The binder covers a patch of strands and loops on the head-tail adaptor of bacteriophage SPP1, here a sequence from an uncultured Caudovirales phage. The patch includes a loop carrying proline and threonine, several charged side chains and the C-terminal tail.

Target sequence: MRPVSIGVEPTAATLTTVYTVPTGYYAKMNLMYIHNAGSGSKYITVQWIDTSASATHDILNQYSMNAKTYLQFNGGAYIVLEEGDQIKIETESGSVFTFLATFEETGLTRQ

The starting binder is an antibody Fv: VH: EVQLQESGPSLVKPSQTLSLTCSVTGDPVKVKMWSWIRKFPGNKLEYMGYIRNSGRTRYHPSLKSRISITRDTSKNQYYLQLNSVTTEDTATYYCASLLKGVWGAGTTVTVSS VL: DIVLTQSPATLSVTPGDSVSLSCRASQSVREFLHWYQQKSHESPRLLIKYISTLVSGIPSRFSGSGSGTDFTLSINSVETEDFGMYFCQQDLLQPLTFGGGTKLEIK

Numbering is sequential along each chain. Binder residues are marked VH or VL, and all others belong to the target. All structures and changes in binding described here come from a model's predictions for each variant, with nothing measured in the laboratory.

Q: What does VL R30W, in CDR-L1, do to the starting design?

A: Predicted binding is sharply reduced. VL Arg30 forms a salt bridge with target Glu105, despite lying near the like charge of Arg2. Tryptophan cannot form that bridge, and the model no longer places the binder with confidence.

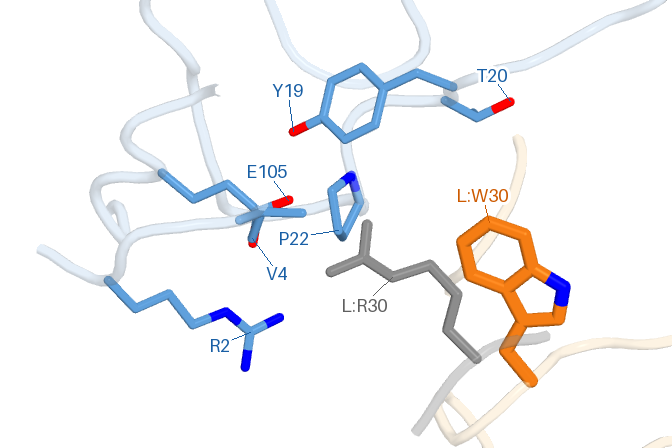
VL R30W near Arg2 and Glu105, with the old side chain in gray, the new one in orange and target residues in blue. Each close-up shows one of several predicted models, with close polar atoms joined by dashes; the text counts only contacts that most of the models share.

Q: How does VH R52T in CDR-H2 fare together with VL E31R in CDR-L1?

A: The pair greatly reduces predicted binding, and no reliable pose emerges. VH Arg52 originally rests against Leu108, while VL Glu31 pairs with Arg2. Reversing the latter charge could turn attraction into repulsion, but the two mutations' effects cannot be separated.

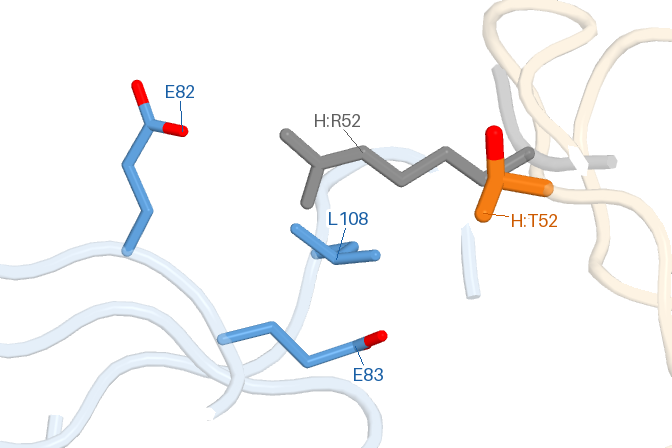
VH R52T with target Glu82, Glu83 and Leu108.

Q: What follows from VH V29N in CDR-H1?

A: Predicted binding is reduced. Neither valine nor asparagine makes steady contact with the target, so the contacts do not explain the loss.

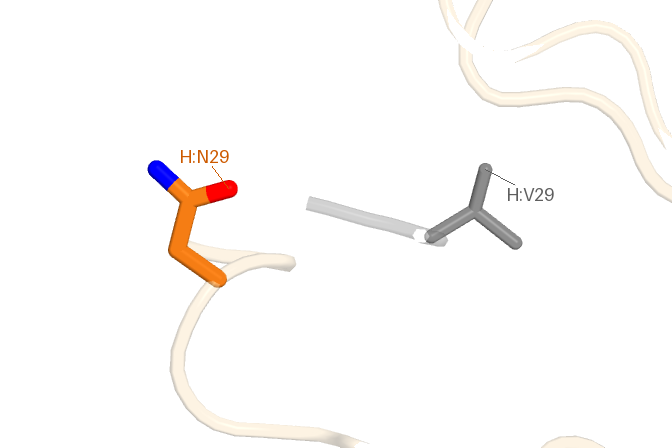
VH V29N, with the old binder overlaid on the new pose and no target residue near enough to draw.

Q: What if VH Y50F removes a hydroxyl from CDR-H2?

A: Predicted binding is essentially unchanged. The tyrosine's hydrogen bond to Glu83 gives way to phenylalanine packing against Thr23. Elsewhere, VH Val31 meets Gln111, VH Asn53 bonds to the Leu108 backbone and VL Gln94 touches Thr23, which may offset the loss. The mutation is not kept.

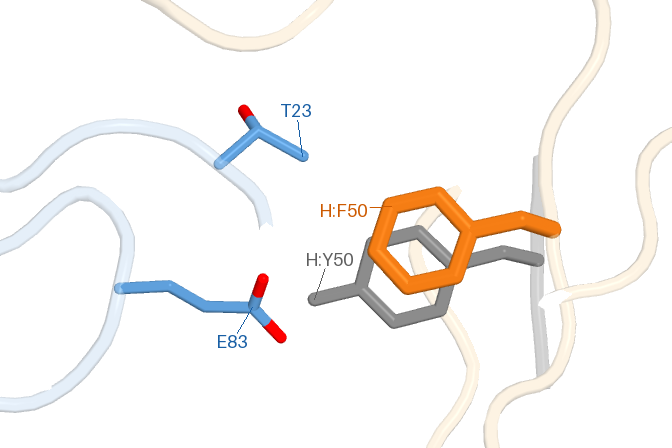
VH Y50F with target Thr23 and Glu83.

Q: What comes of combining VH R52D with VL E31V?

A: Predicted binding is heavily reduced, leaving the pose uncertain. Valine cannot keep the salt bridge to Arg2, and aspartate replaces the long arginine against Leu108 with a short acid near two target glutamates. Either change could be responsible.

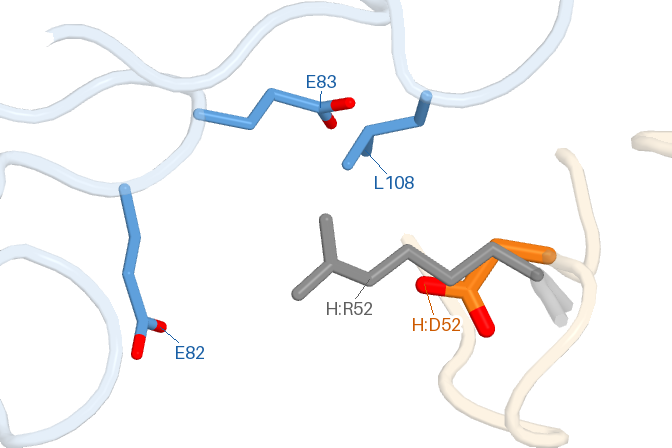
VH R52D with target Glu82, Glu83 and Leu108.

Q: How does VL R30K, which conserves the charge, compare?

A: It strongly reduces predicted binding, with no dependable pose. Positive charge alone seems insufficient, so the bridge to Glu105 may need arginine's reach or its broad, hydrogen-bonding guanidinium group.

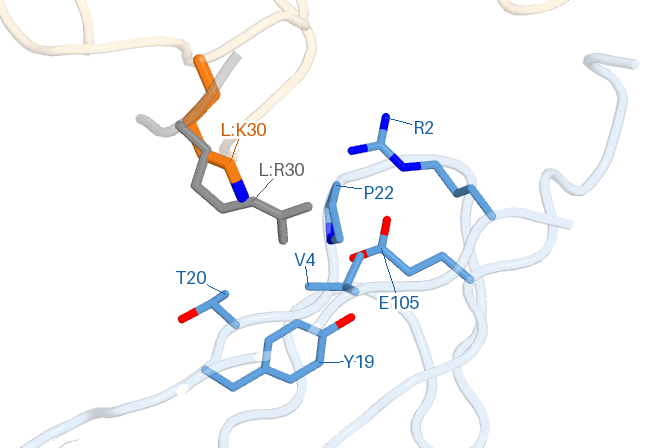
VL R30K near target Arg2 and Glu105.

Q: What happens with VL L96Y in CDR-L3?

A: Predicted binding is greatly reduced. The leucine sits against Thr23, and a larger aromatic ring may crowd that loop, though there is no trustworthy pose to confirm this.

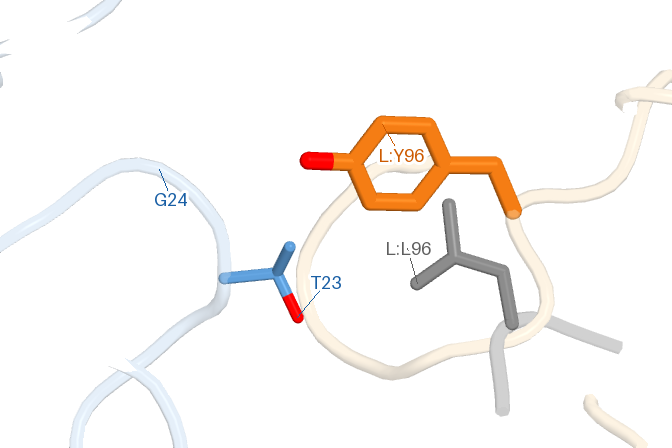
VL L96Y with target Thr23 and Gly24.

Q: What is the effect of VL R30I?

A: Predicted binding is reduced by a wide margin, and the binder's placement is unresolved. Short, nonpolar isoleucine cannot pair with Glu105. Together with the tryptophan and lysine designs, this suggests a need for arginine itself.

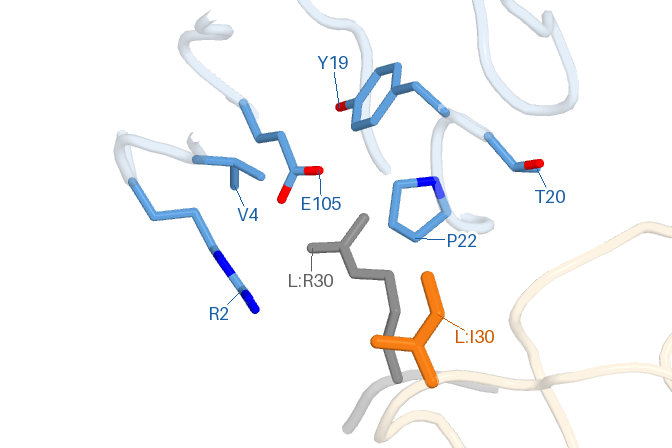
VL R30I near target Arg2, Pro22 and Glu105.

Q: Where do VH R56H in CDR-H2 and VL D91N in CDR-L3 lead?

A: They leave predicted binding about unchanged and are not carried forward. VH Arg56 only grazes Ser52, and histidine makes no lasting contact. VL Asn91 retains the aspartate's hydrogen bonds to Thr23, plausibly because they use the binder's backbone. VH Arg58 gains a salt bridge with Glu83, while VH Lys32 leaves Thr109.

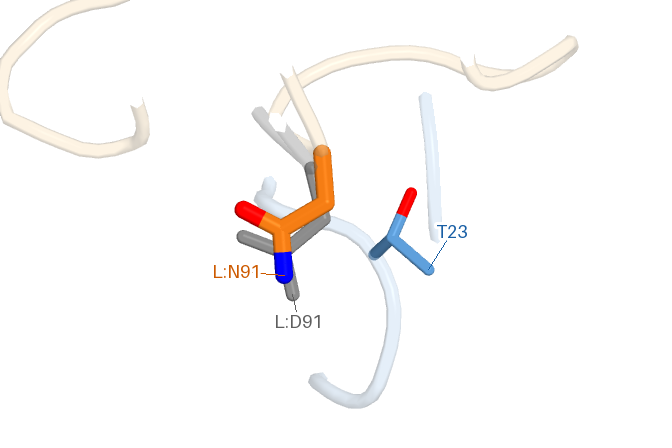
VL D91N with target Thr23.

Q: What does VH R52I do on its own?

A: Predicted binding is sharply reduced, without a convincing pose. Isoleucine might seem a natural partner for Leu108, but arginine's length or its charge near Glu83 apparently matters more. That also fits the threonine and aspartate designs.

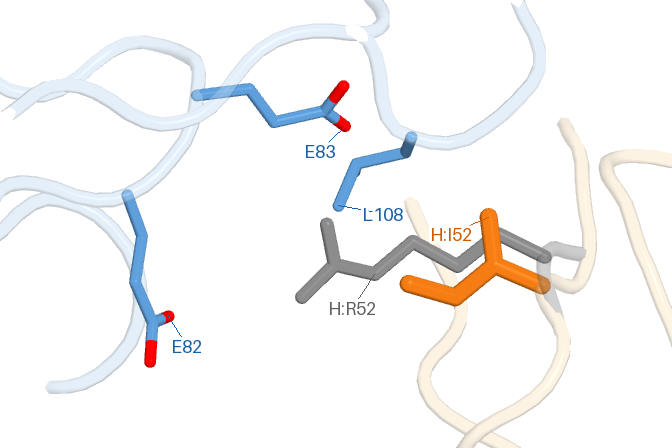
VH R52I with target Glu82, Glu83 and Leu108.

Q: How does the interface respond to VL Y50K in CDR-L2?

A: Predicted binding is roughly unchanged, so the starting design remains the running best. A glancing contact with Tyr25 is exchanged for a positive charge near Arg2, and VH Lys32 loses Thr109. In possible compensation, VH Arg56 pairs with Glu82 and VL Arg30 bonds to the Thr20 backbone.

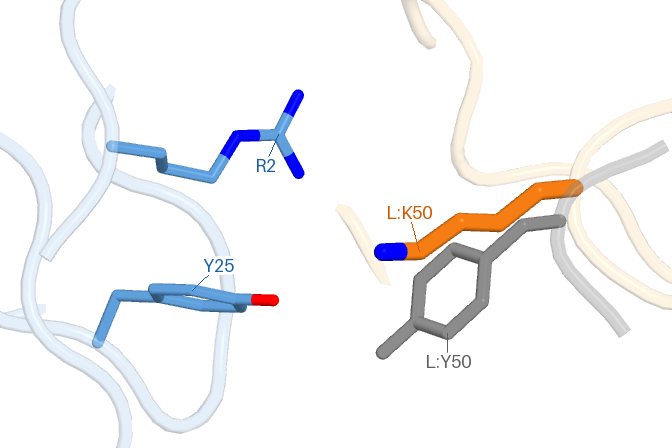
VL Y50K with target Arg2 and Tyr25.

Q: What if VL L96A shortens the side chain facing Thr23?

A: Predicted binding is improved, making this the running best. Alanine gives up the Thr23 contact, and VH Lys32 parts from Thr109. However, VH Met33 and VH Leu99 now pack against Leu108, and the VH Leu98 backbone bonds to Arg110. The gain may come from this closer fit to the tail.

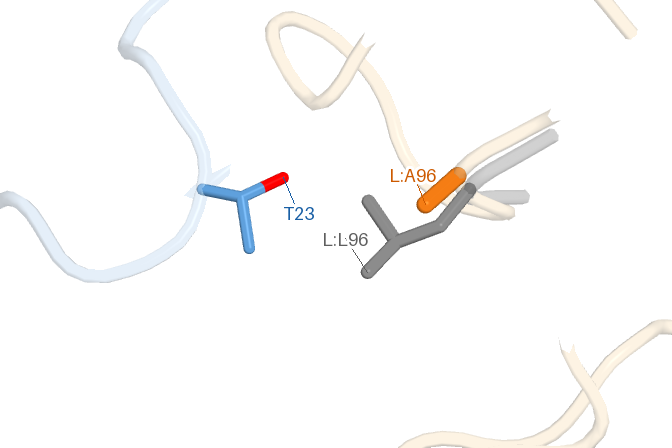
VL L96A with target Thr23.

Q: With that alanine in place, what does VL L92Y in CDR-L3 do?

A: It improves predicted binding and joins the running best. Tyrosine preserves leucine's packing against Pro22 and its backbone pairing with Thr23. It adds a second bond to Thr23 and one to the Thr20 backbone, for which leucine lacks a polar tip. VL Phe32 now meets Arg2 and VL Leu93 meets Thr20. These gains appear to outweigh the loss of the bonds from VL Asp91 to Thr23.

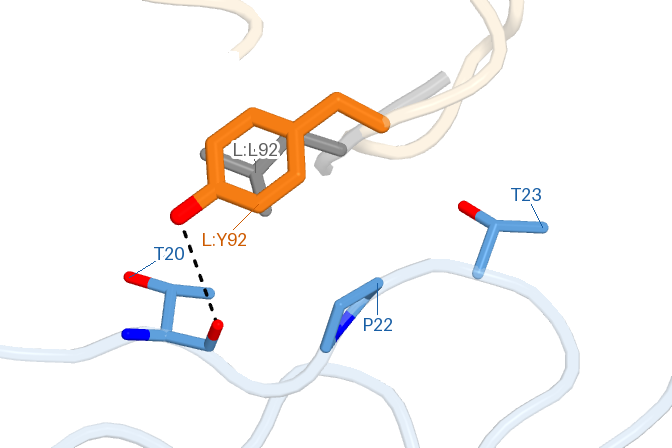
VL L92Y with target Thr20, Pro22 and Thr23.

Q: What about the neighboring mutation, VL L93I?

A: Predicted binding is reduced, so leucine stays. Both isomers lie against Thr20, and VL Asp91 even regains a bond to Thr23. The contacts offer no clear explanation.

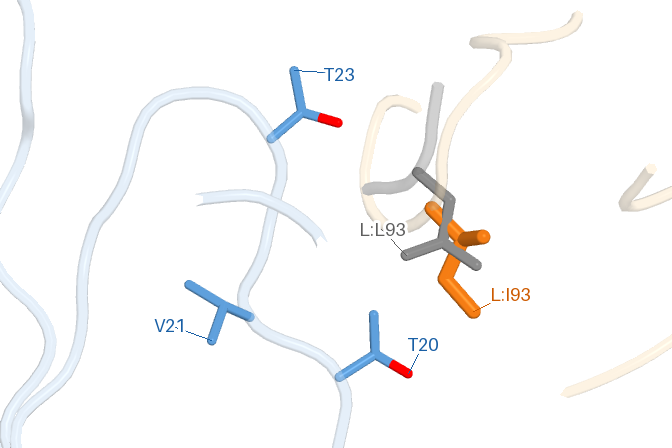
VL L93I with target Thr20, Val21 and Thr23.

Q: How does VH L99P in CDR-H3 fare?

A: It reduces predicted binding and is dropped. In the running best, the leucine packs against Leu108 and Arg110 and shares a backbone hydrogen bond with Gln111. Proline merely brushes Gln111. VH Leu98 and VL His34 lose their bonds to Arg110, and VH Arg58 loses its bridge to Glu83. Proline's rigid ring and missing amide hydrogen probably disturb the fit to the tail.

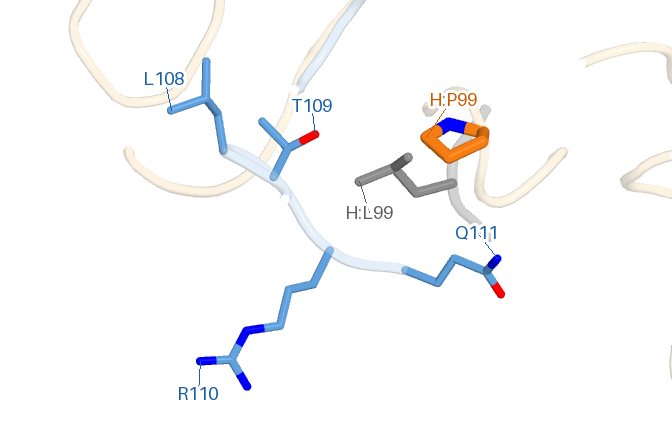
VH L99P with target Leu108, Thr109, Arg110 and Gln111.

Q: What results from VH N53D in CDR-H2 together with the reversion VL A96L?

A: Predicted binding is improved, and both are kept. Aspartate, like asparagine, only skims Leu108, while the restored leucine again meets Thr23. That packing may help in this setting, but alanine is favored in the earlier one, and neither mutation can be credited alone.

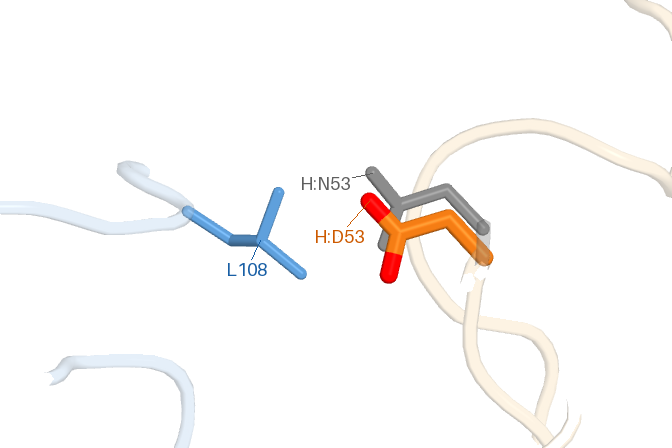
VH N53D with target Leu108.

This last design is the best overall, with predicted binding greatly improved over the start and a confidently modelled interface. Its net mutations are VH N53D and VL L92Y.

Final sequences: VH: EVQLQESGPSLVKPSQTLSLTCSVTGDPVKVKMWSWIRKFPGNKLEYMGYIRDSGRTRYHPSLKSRISITRDTSKNQYYLQLNSVTTEDTATYYCASLLKGVWGAGTTVTVSS VL: DIVLTQSPATLSVTPGDSVSLSCRASQSVREFLHWYQQKSHESPRLLIKYISTLVSGIPSRFSGSGSGTDFTLSINSVETEDFGMYFCQQDYLQPLTFGGGTKLEIK

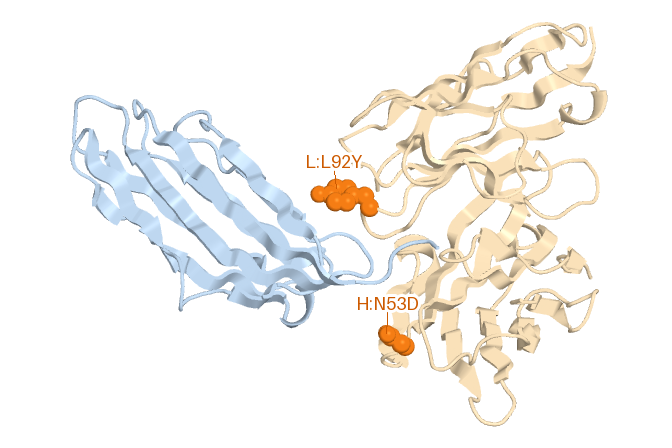
The final complex, with the target in pale blue, the binder in pale orange and side chains that differ from the start as orange spheres.

The predictions favor a binder that holds both the loop around Thr23 and the tail. At the loop, they prefer tyrosine at VL 92, combining packing with hydrogen bonding, supported by aromatic VL Phe32 and leucines at VL 93 and VL 96. At the tail, VH Leu99 supplies nonpolar packing and a backbone bond, while VL His34, VL Tyr36, VL Gln89 and VL Asp91 give Arg110 polar partners.

Around these, the favored design matches charges: VL Arg30 with Glu105, VH Arg52 and VH Arg58 with Glu83, and VL Glu31 with Arg2, although that glutamate is never mutated alone. The predictions argue most strongly against replacing VL Arg30, even with lysine, shortening VH Arg52 or placing tyrosine at VL 96. They also disfavor proline at VH 99, isoleucine at VL 93 and asparagine at VH 29.